Redesigning a minibinder for a Bacillales acetyltransferase

The target is a GNAT family N-acetyltransferase from Bacillales: MMVTFKVLISEDAEELLRLQHQLDQESKFMLMEPDERQSSLNQVREMIESFASADTSILIGAEVDSHLIGFMSVRGGSVRRNRHSAYIVIGILRQYQSQGIGTGLFKELDAWARNTEIVRLELTVMTHNELAMSLYIKNGFEIEGTKRKSLLIDGQWVDEYYMSKILIKENRIENQI

The starting minibinder is: MDEEFEILFEAVKNGDKDEFLDRAERYGIDPKEAYRDFLDLFAIYWFGGFSRLPERARRLKRKYAERR

Predicted complex (target, then binder):
């Protein structure tokens, strides 16, 4: 099995919509129930294009046999004081989990982020999502706090963790002062 | 969050660009600026980033209220 990674463009909108609908159906850790996402293809195209228009945002896809099987959404802050922070969302189809794809997405993120001003990555994760927690800890994330009773799922309150990773930047610019 | 901002964020959830821009115009927001705000909120919502949407919504409400 050969996995490739790519930056998504508007032509990927149909595949992205299909992937997200499938994730909604199979994952108890996605926030939307299966019928909550009712987006047109054109809405998805415009949304994808919005990632390319910002220096601190990127949308990365993972493909097998030319079909999207996972994604990573990275969205940087919208003002000068928080442009250095980016929030991430990751989704991988169950069939393809635990095969190094999540680590591959983080590798692509790290390569891209070296050429940006981003120094902080952040996310939230349900406290009992052991696979996601393992992936994030392996990739250098640390827990910063607990978001208590943030979700109601199947009549049960669920806590989330706030997690973050601080990126180390190499300074190659001299005589800039 | 007052009723007008509830309608604004319902437009985001439905992907209703035209309704969002119409409501933003009532606050004197330039159409290009309103469009960028809409796409930002829509992307956050679409990828299931609900934990970030209330924060972004509060900042937008403050921004729009100050523009009148």
């Amino acid at each position: 099995m050969m996995v490739t990674f790519k930056v998504l463009i508007s032509e990927d909108a149909e595949e992205l919509l299909r992937l997200q609908h499938q994730l909604d159906q199979e994952s108890k850790f996605m926030l939307m129930e299966p019928d909550e996402r009712q987006s047109s293809l054109n809405q998805v195209r415009e949304m994808i294009e919005s990632f390319a228009s910002a220096d601190t945002s990127i949308l990365i896809g993972a493909e097998v046999d030319s079909h999207l099987i996972g994604f990573m959404s990275v969205r940087g802050g919208s003002v000068r004081r928080n442009r250095h922070s980016a929030y991430i969302v990751i989704g991988i189809l169950r069939q393809y989990q635990s095969q190094g794809i999540g680590t591959g997405l983080f590798k692509e993120l790290d390569a891209w982020a070296r050429n940006t001003e981003i120094v902080r990555l952040e996310l939230t994760v349900m406290t009992h999502n052991e696979l996601a927690m393992s992936l994030y800890i392996k990739n250098g994330f640390e827990i910063e706090g607990t978001k208590r009773k943030s979700l109601l799922i199947d009549g049960q309150w669920v806590d989330e963790y706030y997690m973050s990773k601080i990126l180390i930047k190499e300074n190659r610019i001299e005589n800039q002062i | 969050m007052d009723e007008e901002f509830e309608i604004l964020f319902e437009a985001v959830k439905n992907g209703d660009k035209d309704e969002f821009l119409d409501r933003a115009e009532r606050y004197g927001i330039d159409p290009k600026e309103a469009y960028r705000d809409f796409l930002d909120l829509f992307a956050i919502y679409w990828f299931g980033g609900f934990s970030r949407l209330p924060e972004r919504a509060r900042r937008l409400k403050r921004k729009y209220a100050e523009r009148r």

All structures here are computer models, and their binding effects are predicted rather than measured.

Q: Do Ala43→Met and Trp46→Phe, in the binder's third helix, improve complementarity with the target?

A: Yes, predicted binding improves, and this mutant becomes the reference. Met43 keeps alanine's target partners, Met47, Phe51 and Arg75, perhaps filling the space better. Phe46 gives up tryptophan's hydrogen bond to target Ser39 but stays against Leu16, Leu17, Gln20, Val44 and Met47. Neither substitution can be credited alone.

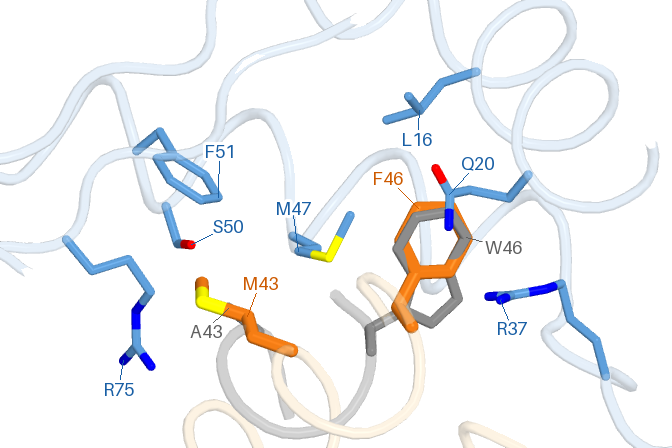
Ala43→Met and Trp46→Phe near target Leu16, Met47 and Phe51, with old side chains gray, new ones orange and target residues blue. Each close-up shows one of several predicted models, with close polar atoms joined by dashes; the text counts only contacts that most of the models share.

Q: True or false: Asn14→Ser, in the first helix, would cost the binder some binding.

A: False; predicted binding is retained, and the reference stands. Asparagine only grazes the target, while Ser14 forms a backbone-to-backbone hydrogen bond with target Ser40 that brings no evident gain.

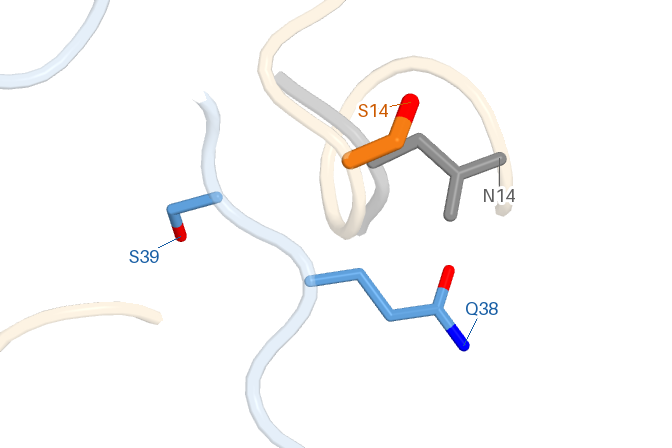
Asn14→Ser beside target Gln38 and Ser39.

Q: Would you expect Phe50→Ile, in the fourth helix, to help the binder engage the target?

A: No, modelled engagement seems unaffected, so Phe50 stays. Phenylalanine brushes target Leu31 and Leu151, and isoleucine settles against Leu31. Either hydrophobic shape appears adequate.

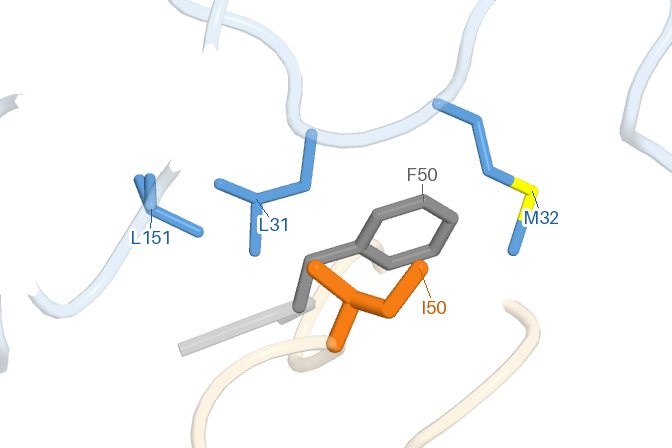
Phe50→Ile with target Leu31, Met32 and Leu151.

Q: Is binding impaired by Val12→Tyr, Leu21→Phe and Leu39→Ile, in the first, second and third helices respectively?

A: Not at all; predicted binding is enhanced, making this the new reference. Valine has no stable target contact, whereas the longer Tyr12 rests against target Gln43, with a backbone hydrogen bond too. Position 21 stays off the interface, and Ile39 touches target Met47 more lightly than leucine does. Tyrosine is a plausible contributor, but is not tested alone.

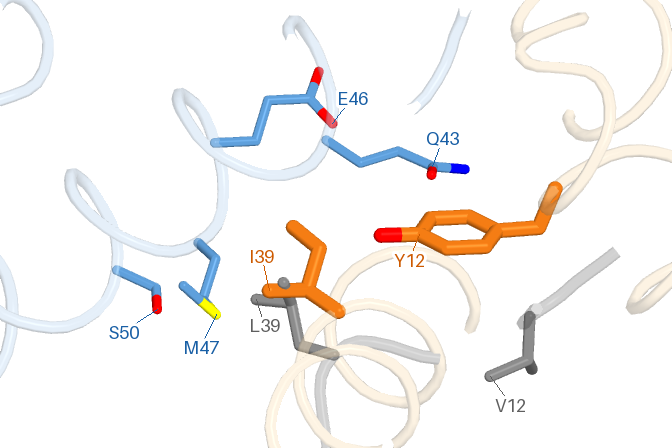
Val12→Tyr and Leu39→Ile with target Gln43, Glu46, Met47 and Ser50.

Q: Do Lys13→Arg in the first helix and Tyr45→Lys in the third improve complementarity?

A: No, computed binding is essentially unchanged, and neither is kept. Arg13, like lysine, only skims target Gln43. Lys45 loses tyrosine's faint contacts with target Leu31, Met32 and Glu36, which seem dispensable.

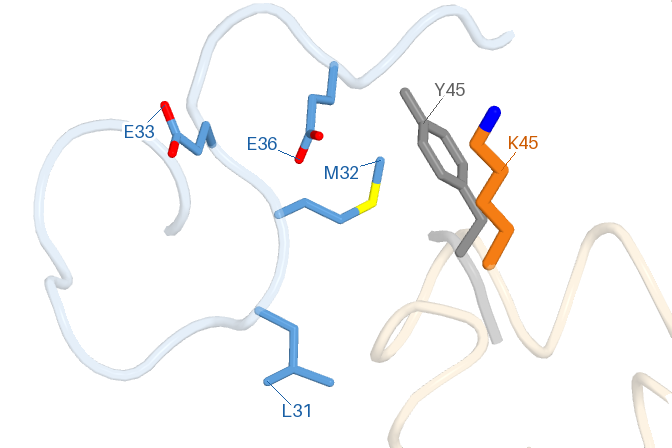
Tyr45→Lys near target Leu31, Met32 and Glu36.

Q: True or false: Phe46→Met with Phe47→Asn, in the third helix, would cost some binding.

A: True; predicted binding falls sharply, and the mutant cannot be reliably placed on the target. In the reference, Phe46 lies against the target's helices, while Phe47 reaches Met47, Phe51 and the strand residues Leu59, Phe71, Ser73 and Val89. Removing both rings and putting a polar amide in such oily surroundings probably undermines the interface's core.

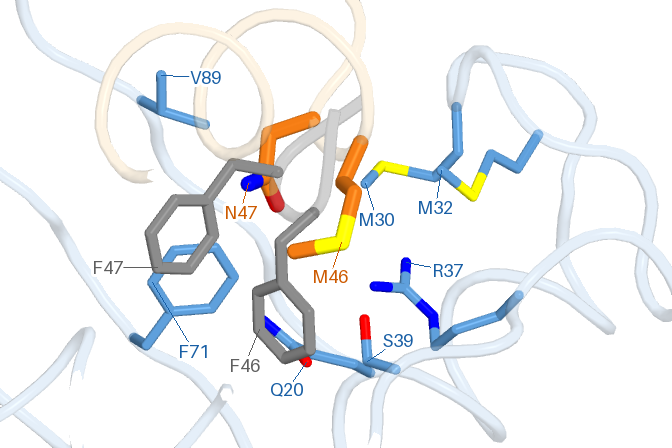
Phe46→Met and Phe47→Asn with target Gln20, Phe71 and Val89.

Q: Would you expect Phe47→Met alone to help engagement?

A: No, it is predicted to hinder engagement, so phenylalanine stays. The binder's new methionine holds on to target Met47 and Phe71 but loses Phe51, Leu59, Ser73 and Val89. Hydrophobicity alone seems insufficient: a flexible chain cannot cover what the broad ring does.

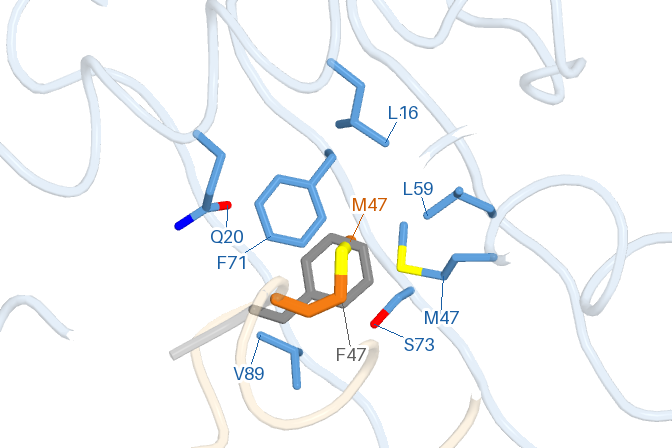
Phe47→Met among target Met47, Leu59, Phe71, Ser73 and Val89.

Q: Is binding impaired by Lys13→Gln in the first helix, Gly15→Ile in the following loop and Lys17→Asn in the second helix?

A: Yes, predicted binding is heavily impaired, and the reference stands. Position 13 remains peripheral, Ile15 loses glycine's light touch on target Gln43, and Asn17 drops the salt bridge to target Glu46. The binder's Tyr12 also stops packing against Gln43. A bulky replacement for glycine may distort the loop, though the three effects cannot be separated.

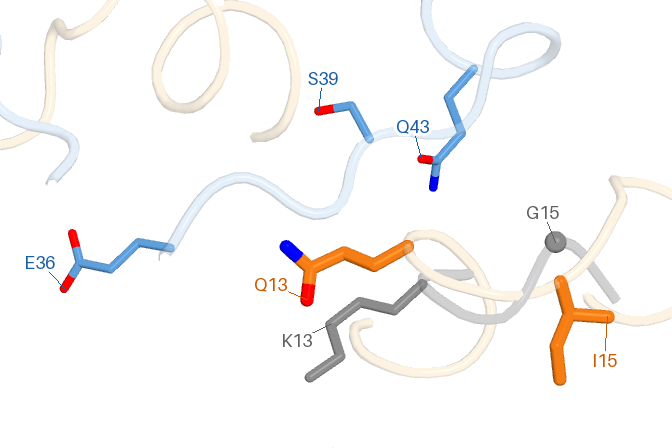
Lys13→Gln and Gly15→Ile near target Glu36, Ser39 and Gln43.

Q: Does Ser51→Lys, in the fourth helix, improve complementarity?

A: No, modelled binding worsens, so serine stays. Ser51 hydrogen-bonds to target Lys147 and Glu160 and nestles against Ser150 and Leu151. Lysine gains a salt bridge to Glu160 and a hydrogen bond to Thr124, but forfeits the other partners, and the binder's Phe50 leaves target Leu31. A small polar group seems to fit better.

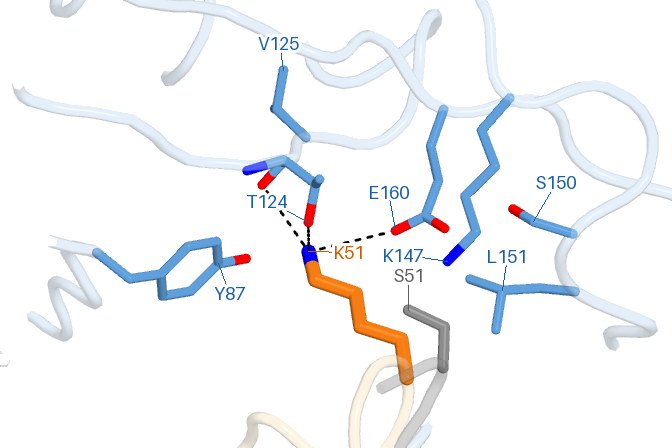
Ser51→Lys with target Thr124, Lys147 and Glu160.

Q: True or false: Lys13→Arg, Phe47→Val and Arg52→Ser, in the first, third and fourth helices, would cost some binding.

A: True; the predicted loss is large, leaving no dependable model of the complex. Arg13 was tolerated earlier, so suspicion falls on the others. Valine is probably too short to replace the ring at 47, and serine to replace arginine against target Tyr87.

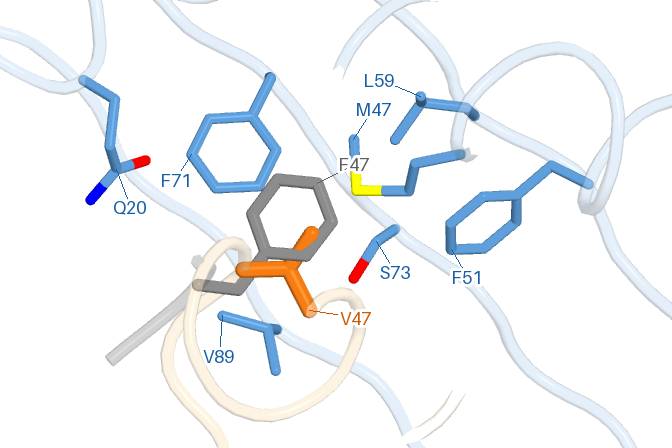
Phe47→Val with target Phe51, Leu59, Phe71 and Val89.

Q: Would you expect Phe42→His, Phe46→Leu and Phe47→Tyr, all in the third helix, to help engagement?

A: No, they are predicted to hinder it greatly, and the binding position becomes uncertain. The reference's three phenylalanines all touch target Met47. Histidine adds polarity, leucine removes a ring and tyrosine brings a hydroxyl into a largely nonpolar site; any could be responsible.

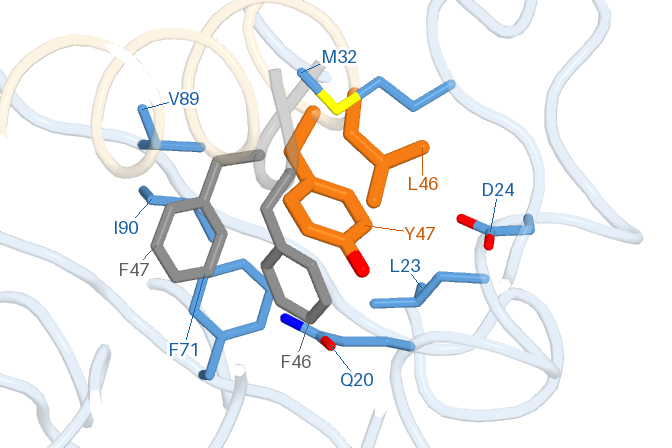
Phe46→Leu and Phe47→Tyr with target Gln20, Phe71 and Val89.

Q: Is binding impaired by Gly15→Pro in the loop with Ile39→Leu in the third helix?

A: Yes, computed binding is severely impaired, and neither is kept. The contacts hardly explain it: Pro15 grazes target Ser40 instead of Gln43, and Leu39 still brushes Glu46 and Met47. Earlier references carried Leu39, so rigid proline in place of flexible glycine is the likelier cause.

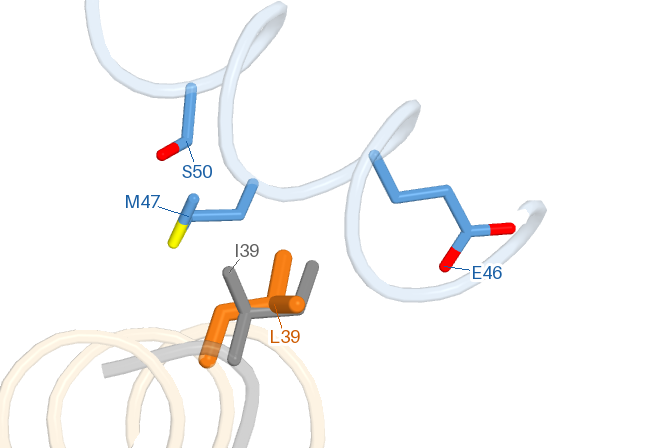
Ile39→Leu beside target Glu46, Met47 and Ser50.

Q: Does Phe42→Ile alone, in the third helix, improve complementarity?

A: No, predicted binding worsens dramatically, with no trustworthy placement on the target. Phe42 spreads over target Gln43, Val44 and Met47, a helical surface that a shorter, branched side chain presumably cannot cover. Phenylalanine stays.

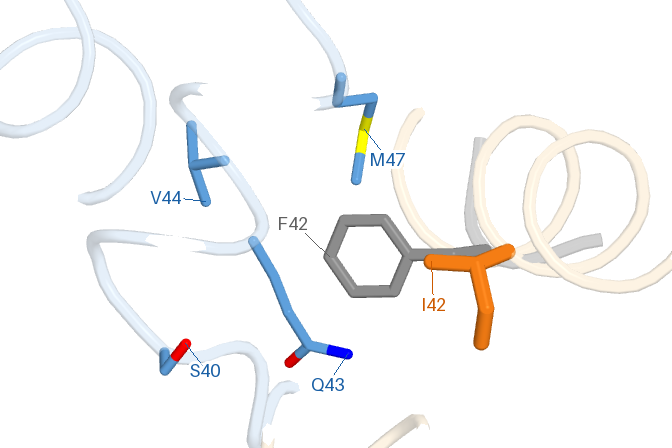
Phe42→Ile with target Gln43, Val44 and Met47.

Q: True or false: Lys17→Met, in the second helix, would cost some binding.

A: False; modelled binding is retained, and the reference is unchanged. The salt bridge to target Glu46 disappears, and methionine merely grazes Gln43. That bridge looks expendable, so its loss alone is unlikely to explain the mutant containing Asn17.

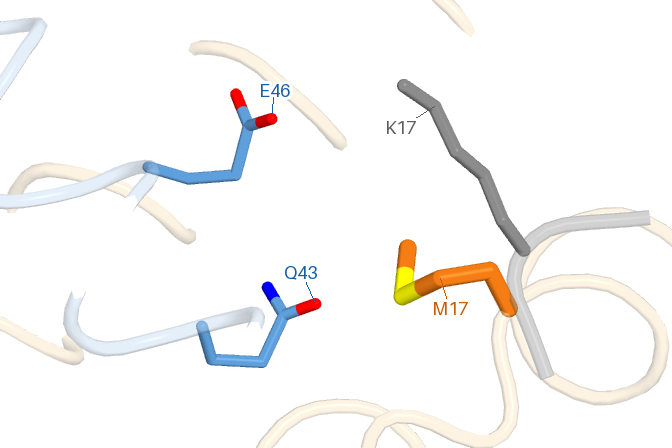
Lys17→Met near target Gln43 and Glu46.

Q: Would you expect Tyr12→Ile in the first helix, with Asp40→Tyr and Phe46→His in the third, to help engagement?

A: No, predicted engagement suffers badly, and no convincing complex emerges. The mutant removes the ring against target Gln43, the charge paired with target Arg75, and the nonpolar ring beside target Leu16 and Leu17. Their individual costs are unknown, and none of the substitutions is kept.

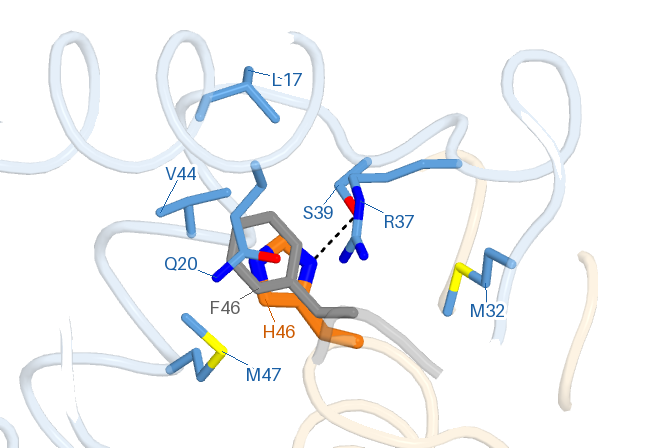
Phe46→His with target Leu17, Gln20, Val44 and Met47.

Q: Is binding impaired by Pro54→Gln, in the fourth helix?

A: Not at all; predicted binding is enhanced, and this becomes the reference. Neither residue has a lasting target contact. However, the binder's Glu55 gains a salt bridge to target Lys147, while Ser51 loses its backbone hydrogen bond to that lysine. Replacing proline may let the helix settle differently.

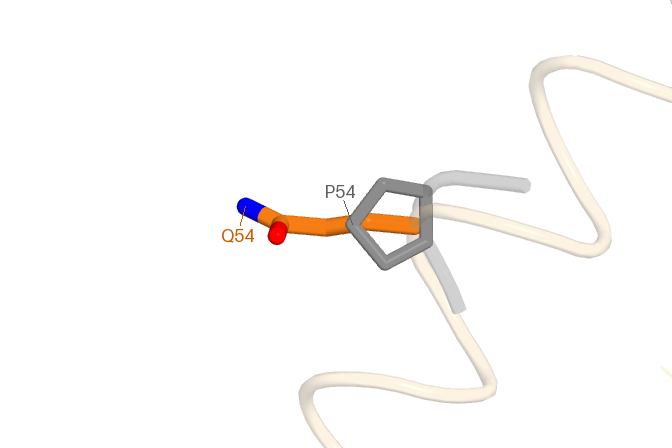
Pro54→Gln, with no target residue close enough to draw.

This last mutant is the best overall, predicted to bind far better than the start. It carries Val12→Tyr, Leu21→Phe, Leu39→Ile, Ala43→Met, Trp46→Phe and Pro54→Gln: MDEEFEILFEAYKNGDKDEFFDRAERYGIDPKEAYRDFIDLFMIYFFGGFSRLQERARRLKRKYAERR

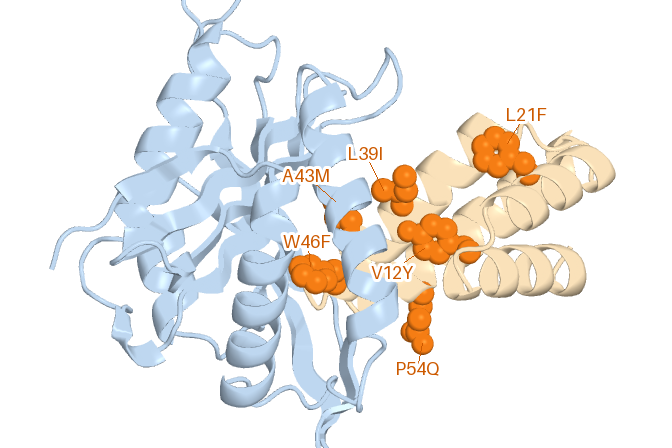
The final complex, with the target pale blue, the binder pale orange and side chains that differ from the start as orange spheres.

The predictions favor a hydrophobic cluster on the binder's third helix, surrounding target Met47. Phe42 covers target Gln43 and Val44, Phe46 meets Leu16 and Leu17, and Phe47 reaches Phe51, Phe71 and Val89, with the binder's Met43 alongside. Single substitutions support the rings at 42 and 47; the evidence for Phe46 and Met43 comes from combinations.

Around this core, the favored design places Tyr12 against target Gln43, Tyr35 against Glu46, Asp40 opposite Arg75, Arg52 on Tyr87 and Glu55 opposite Lys147, with a small, polar Ser51 bonding to Lys147 and Glu160. Binder positions 14, 17, 45 and 50 tolerate some change. The models argue against shrinking the core phenylalanines or making them polar, against lysine at 51 or proline at 54 and, more tentatively, against replacing the loop's Gly15.